Our target was an alkyl sulfatase C-terminal domain-containing protein from Bacillaceae, possibly just one domain of it.

Target sequence: MQDWMKYFVEKLNRKESLKPLLRNASLSLVLTCQNESYYMELKNNRFSWRRMKDDDNPDIWLTGDMTSISLVMEGEFLLRKAKKNGSIQLEGSLRKILLLESLFFLSRSRSVPHTG

Starting nanobody, numbered sequentially rather than by an antibody scheme: QVQLVESGGGLVQAGDSLRLSCAASGRTSFPAAMAWFRQAPGKEREFVAAIKANNEKTYYADSVRGRFTISKDNAKNTVNLRMNSLKSEDTAIYYCAAIIFFSRRRALRPGFYDYWGQGTQVTVSS

Every structure and outcome here came from computer modelling, so each is plausible but unconfirmed by measurement.

## Candidate 1: position 101

We began in the binder's CDR3 loop with phenylalanine 101 to leucine, and predicted affinity was severely compromised. Phe101 had rested against the target's Trp61, Leu62, Gln89, Leu90 and Glu91, all in strands. With leucine, no reliable complex emerged. Leucine is also hydrophobic, but it probably could not cover that surface as a broad, flat ring does.

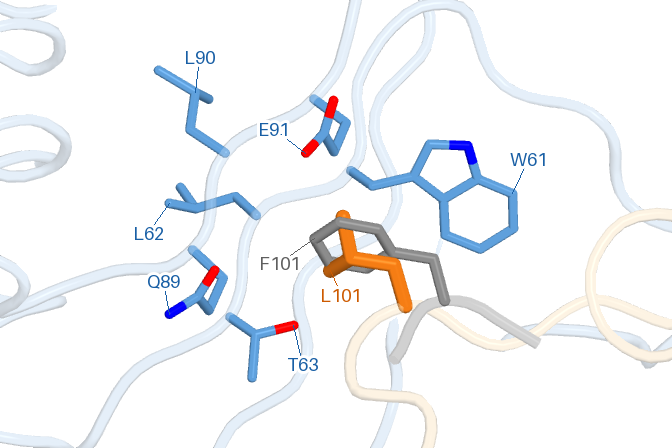
Phenylalanine 101 to leucine near Trp61 and Gln89, with the old side chain gray, the new one orange and target residues blue. Each close-up shows one of several predicted models, with close polar atoms joined by dashes; the description keeps to bonds found in a majority of the models.

## Candidate 2: position 106

Arginine 106 to histidine, also in CDR3, made the nanobody a far worse binder in the model. Arg106 had lain against the target's Trp61 while forming a salt bridge with its Glu91. Histidine, shorter and mostly uncharged, was presumably unable to do both jobs, and the binder's placement became uncertain.

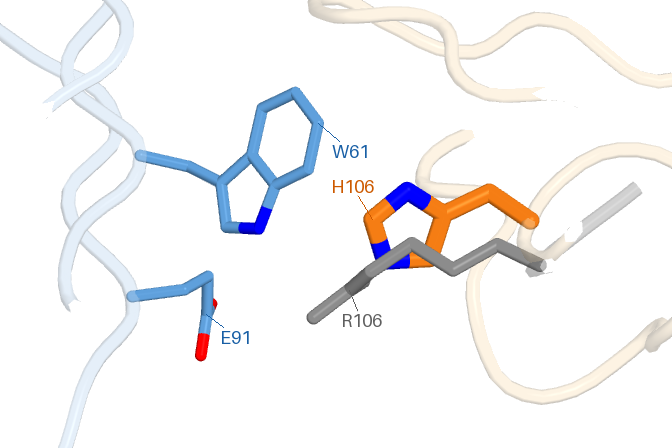
Arginine 106 to histidine, with the target's Trp61 and Glu91.

## Candidate 3: position 106

One would expect the next variant, arginine 106 to lysine, to bind much more weakly than the working design. Lysine kept the positive charge, yet no dependable pose was found. This suggested that arginine's flat guanidinium group mattered, since it can lie against a ring like the target's Trp61 while pairing with Glu91.

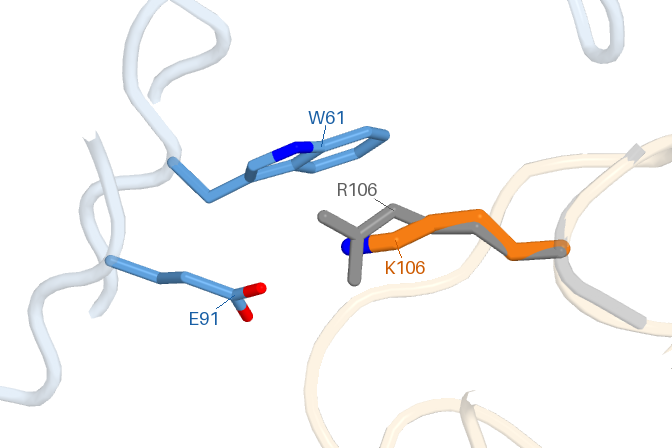
Arginine 106 to lysine, beside the target's Trp61 and Glu91.

## Candidate 4: positions 100 and 106

If tested, isoleucine 100 to phenylalanine with arginine 106 to lysine should fall far behind the working design. Ile100, in CDR3, had packed against the target's Gln89, but this variant could not be placed with confidence. Lysine alone had already had that effect, so we learned only that phenylalanine did not rescue it.

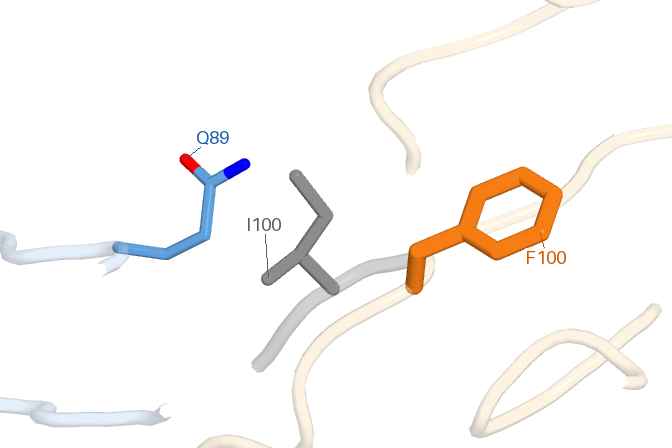
Isoleucine 100 to phenylalanine near the target's Gln89, overlaid on the earlier design's pose.

## Candidate 5: position 104

With arginine 104 to lysine in CDR3, predicted binding seemed about as strong as the working design's. Both residues packed against the target's loop residue Asp54 and hydrogen-bonded to it, backbone to backbone. That bond needs no particular side chain, which probably explained the tolerance, and we kept arginine.

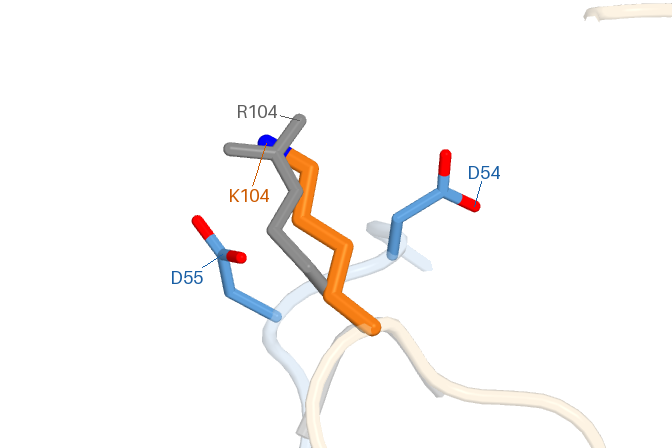
Arginine 104 to lysine, with the target's Asp54 and Asp55.

## Candidate 6: positions 52 and 106

For lysine 52 to arginine in CDR2, together with arginine 106 to methionine, modelled affinity dropped sharply. The binder's Lys52 had formed a salt bridge with the target's Asp54, and now no trustworthy pose remained. Methionine cannot pair with the target's Glu91, making it the likelier cause, although neither substitution was tried alone.

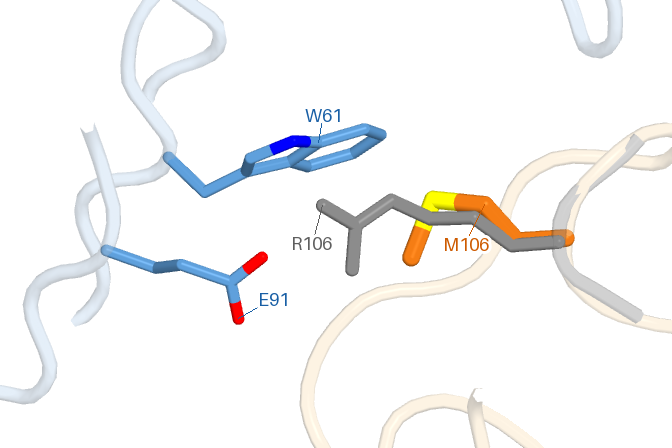
Arginine 106 to methionine near the target's Trp61 and Glu91, overlaid on the earlier design's pose.

## Candidate 7: position 114

Aspartate 114 to asparagine, late in CDR3, made the nanobody a better binder by prediction. Neither residue touched the target consistently, and the binder's Phe102 lost its packing against the target's Asp54, so the contacts did not explain the gain. Removing a negative charge may have suited the acidic binding site. This became the working design.

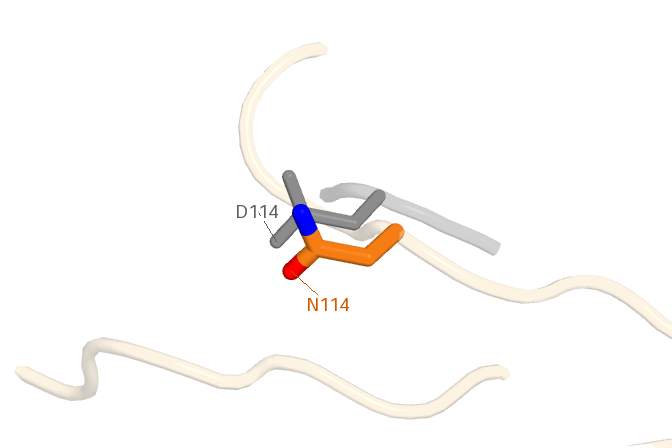
Aspartate 114 to asparagine, with no target residue close enough to draw.

## Candidate 8: positions 53 and 103

We would expect alanine 53 to leucine with serine 103 to asparagine to bind more tightly than the working design. In CDR2, Ala53 had only grazed the target's Asn35, and leucine made no lasting contact. In CDR3, Asn103 preserved serine's packing on the target's Trp61, and added a hydrogen bond to the backbone of its Asp56. That bond, well suited to a small amide, was a plausible explanation, but the substitutions were never separated. We carried both forward.

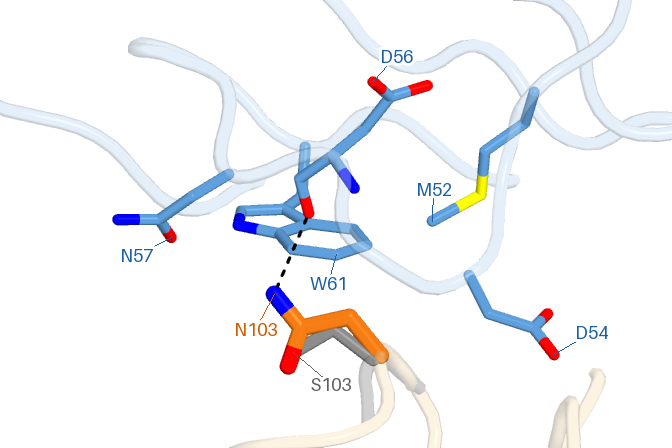
Serine 103 to asparagine, among the target's Asp54, Asp56, Asn57 and Trp61.

## Candidate 9: position 104

In a test, arginine 104 to methionine should come out roughly level with the working design, where Arg104 now also formed a salt bridge with the target's Asp55. Methionine gave that up but retained the backbone bond and packing with the target's Asp54. The charge therefore looked dispensable, and the working design stayed as it was.

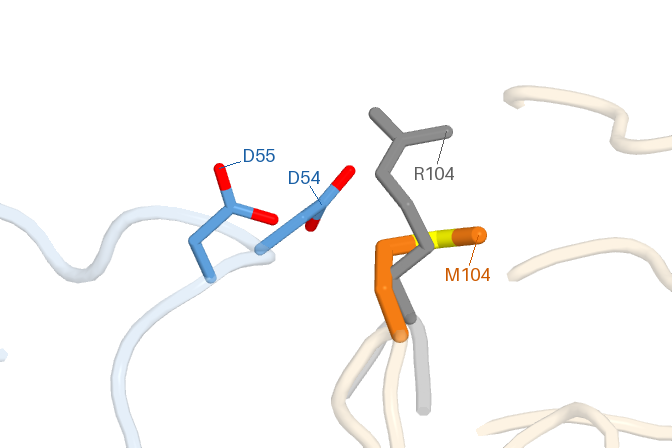
Arginine 104 to methionine, beside the target's Asp54 and Asp55.

## Candidate 10: position 52

Lysine 52 to tyrosine appeared, in the model, to bind less strongly than the working design. The salt bridge to the target's Asp54 gave way to glancing contact with that residue and the target's Met52. The binder's Arg104 also lost its bridge to Asp55. A neutral ring seemed a poor replacement for a positive charge facing this acidic loop.

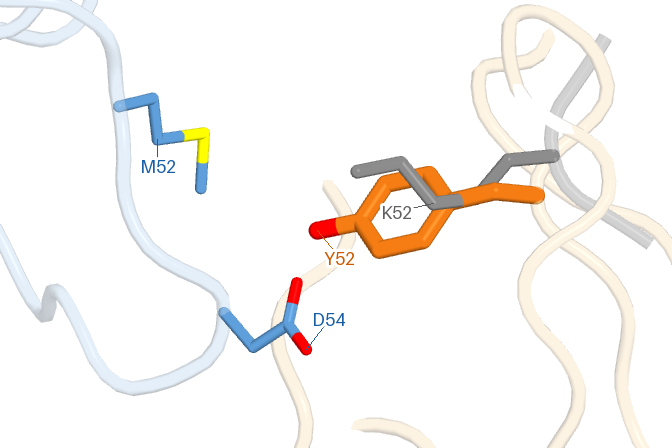
Lysine 52 to tyrosine, with the target's Met52 and Asp54.

## Candidate 11: positions 101 and 103

With phenylalanine 101 to arginine and asparagine 103 to histidine, computed affinity was badly impaired. No convincing complex formed to preserve Phe101's packing on the target's strands or Asn103's bond to its Asp56. One substitution put charge in place of a hydrophobic ring and the other added bulk, so either could have been responsible.

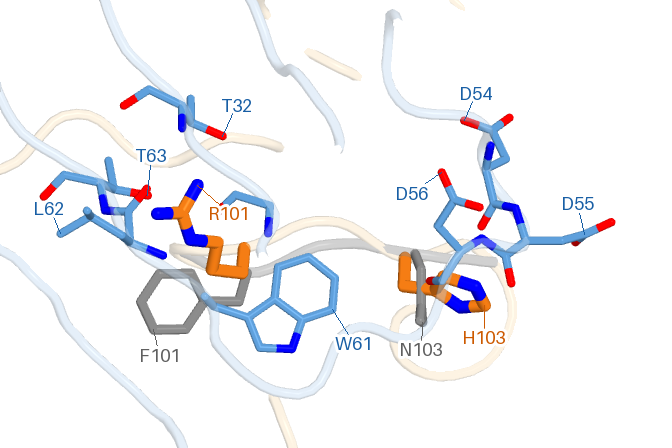
Phenylalanine 101 to arginine and asparagine 103 to histidine near the target's Asp56 and Trp61, overlaid on the earlier design's pose.

## Candidate 12: positions 101 and 105

Phenylalanine 101 to tyrosine with arginine 105 to glutamine left the nanobody predicted to bind worse. Tyr101 still packed on the target's Trp61, Gln89 and Glu91, and hydrogen-bonded to the backbone of Leu90, where phenylalanine had simply packed. Further along CDR3, glutamine lost Arg105's faint touch on the target's Asn57. Keeping an aromatic ring may have preserved the pose, while the cost could have come from partly burying a hydroxyl or from losing a positive charge.

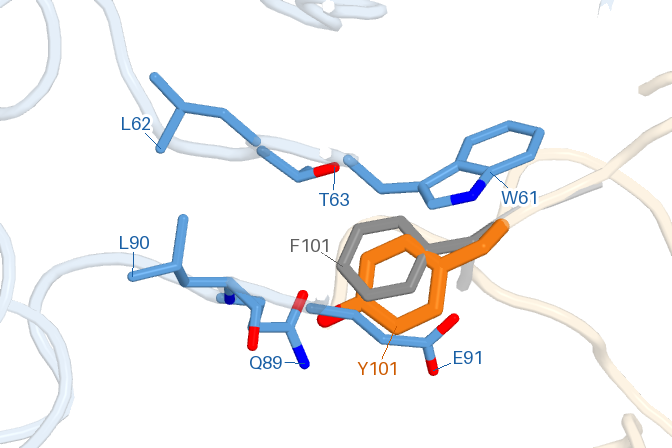
Phenylalanine 101 to tyrosine, against the target's Trp61, Gln89, Leu90 and Glu91.

## Candidate 13: positions 103 and 104

One would expect far weaker binding than the working design's from asparagine 103 to isoleucine with arginine 104 to lysine. The model could not settle on a pose. Lysine had been tolerated earlier, so suspicion fell on isoleucine, whose branched, nonpolar side chain cannot hydrogen-bond to the backbone of the target's Asp56.

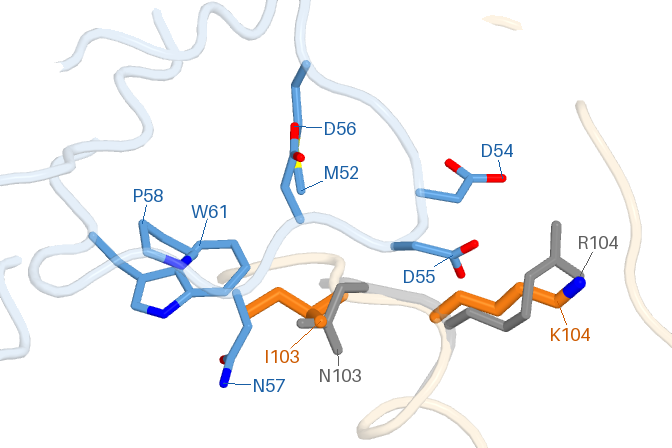
Asparagine 103 to isoleucine and arginine 104 to lysine near the target's Asp54, Asp56 and Trp61, overlaid on the earlier design's pose.

## Candidate 14: position 103

Put to the test, asparagine 103 to arginine should trail the working design by a wide margin. Asparagine's contacts with the target's Asp56 and Trp61 gave way to an uncertain pose. Although the neighborhood was acidic, a long positive side chain did not help, probably because the space suited something small.

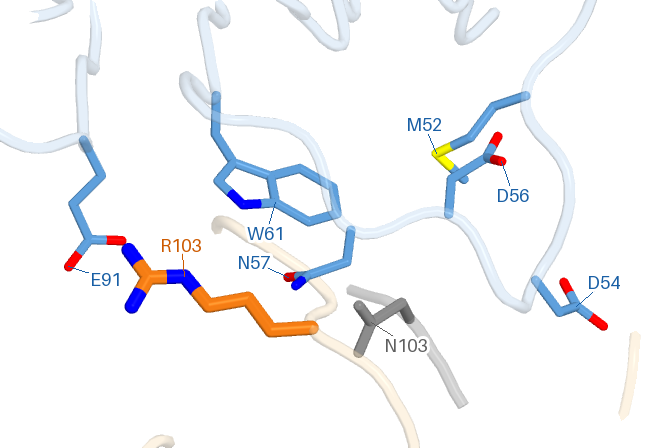
Asparagine 103 to arginine, near the target's Asp54, Asp56 and Trp61.

## Candidate 15: positions 59 and 101

Tyrosine 59 to lysine with phenylalanine 101 to methionine seemed, computationally, to bind much less strongly than the working design. Tyr59, in CDR2, had hydrogen-bonded to the target's Asp54, and the variant had no reliable placement. Losing the ring at 101 echoed the leucine result, but the two substitutions could not be judged separately.

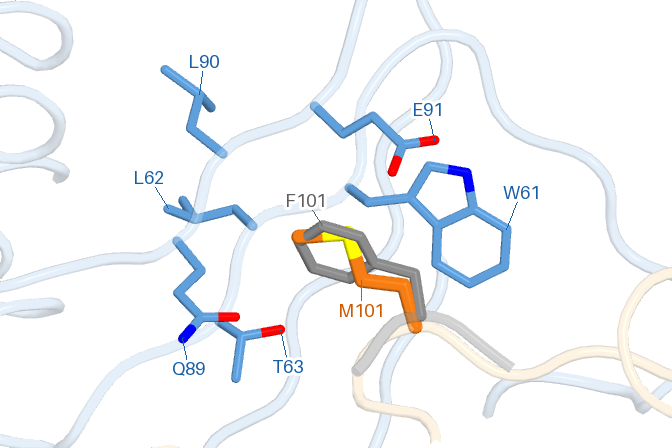
Phenylalanine 101 to methionine, with the target's Trp61, Gln89, Leu90 and Glu91.

## Candidate 16: position 104

Arginine 104 to lysine, now on the updated working design, left predicted affinity essentially unaltered. Lysine dropped the salt bridge to the target's Asp55 but held the backbone bond and packing with Asp54. We kept arginine, and the result pointed more firmly to isoleucine as the trouble in candidate 13.

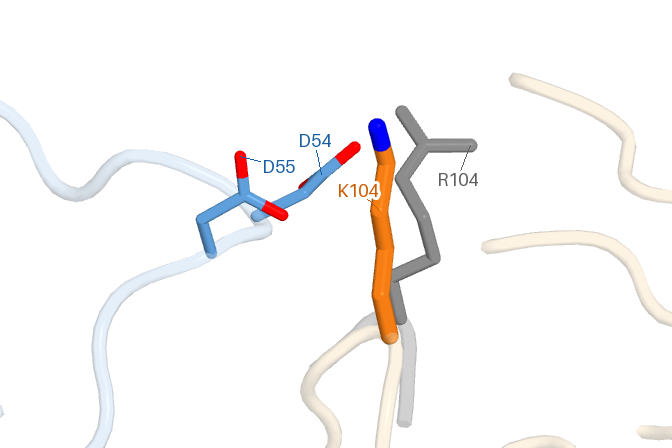
Arginine 104 to lysine, next to the target's Asp54 and Asp55.

## Candidate 17: positions 59 and 103

Tyrosine 59 to phenylalanine with asparagine 103 to aspartate made the modelled binding far worse. No credible pose was found. Phenylalanine lacked the hydroxyl that could bond to the target's Asp54, while aspartate replaced a hydrogen-bond donor with a negative charge near its Asp56. Either might have been enough.

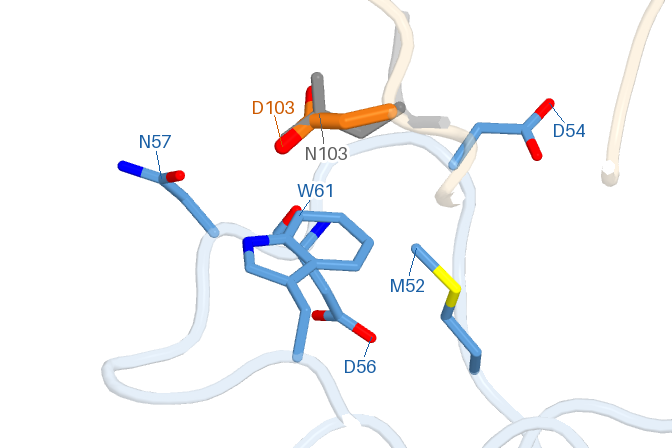
Asparagine 103 to aspartate near the target's Asp54, Asp56 and Trp61, overlaid on the earlier design's pose.

## Candidate 18: position 30

We would expect phenylalanine 30 to isoleucine, in CDR1, to bind more tightly than the working design. Phe30 had originally packed on the target's Thr63 and Gly64, but by now had no consistent contact. Ile30 packed against the target's Gln89, and the binder's Arg27 gained a hydrogen bond to the backbone of the target's Gly86. The smaller side chain may have let CDR1 settle closer, and we kept it.

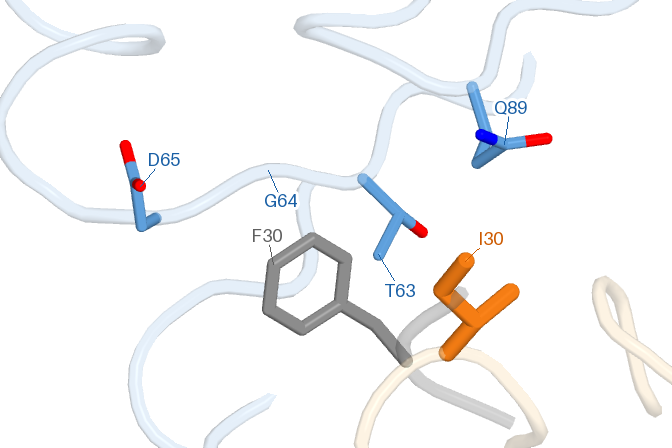
Phenylalanine 30 to isoleucine, with the target's Thr63, Gly64, Asp65 and Gln89.

## What the predictions favored

The best design overall was candidate 18, carrying phenylalanine 30 to isoleucine, alanine 53 to leucine, serine 103 to asparagine and aspartate 114 to asparagine. It was predicted to bind far better than the starting nanobody, with a confidently modelled interface.

Final sequence: QVQLVESGGGLVQAGDSLRLSCAASGRTSIPAAMAWFRQAPGKEREFVAAIKLNNEKTYYADSVRGRFTISKDNAKNTVNLRMNSLKSEDTAIYYCAAIIFFNRRRALRPGFYNYWGQGTQVTVSS

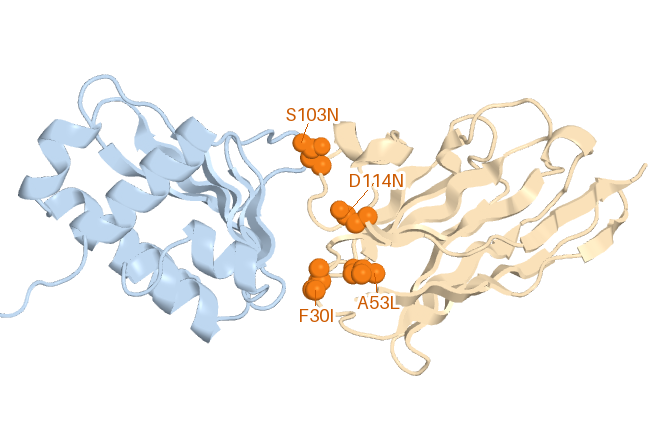
The whole final complex, with the target pale blue, the binder pale orange and side chains that differ from the start as orange spheres.

On the target's strands, the predictions favored a binder with phenylalanine at 101 lying across Trp61, Gln89, Leu90 and Glu91, and arginine at 106 engaging both Trp61 and Glu91. The binder's Ile30 and Ile100 added compact hydrophobic packing against the target's Gln89.

At the acidic loop, they favored positive charges and hydrogen-bond donors. The binder's Lys52, Lys57 and Tyr59 converged on the target's Asp54, and a small polar residue at 103, asparagine in the best design, reached the backbone of the target's Asp56. Binder position 104 seemed to contribute mainly its backbone, accepting arginine, lysine or methionine. Away from the contacts, neutral asparagine was preferred to aspartate at 114.

The changes to avoid in the binder, by these predictions, were giving up the ring at 101, replacing Arg106 even with lysine, trading Lys52 for a neutral ring, and putting a bulky or nonpolar residue at 103. Aspartate at 103 and replacements for Tyr59 also warranted caution, although they were tried only in pairs.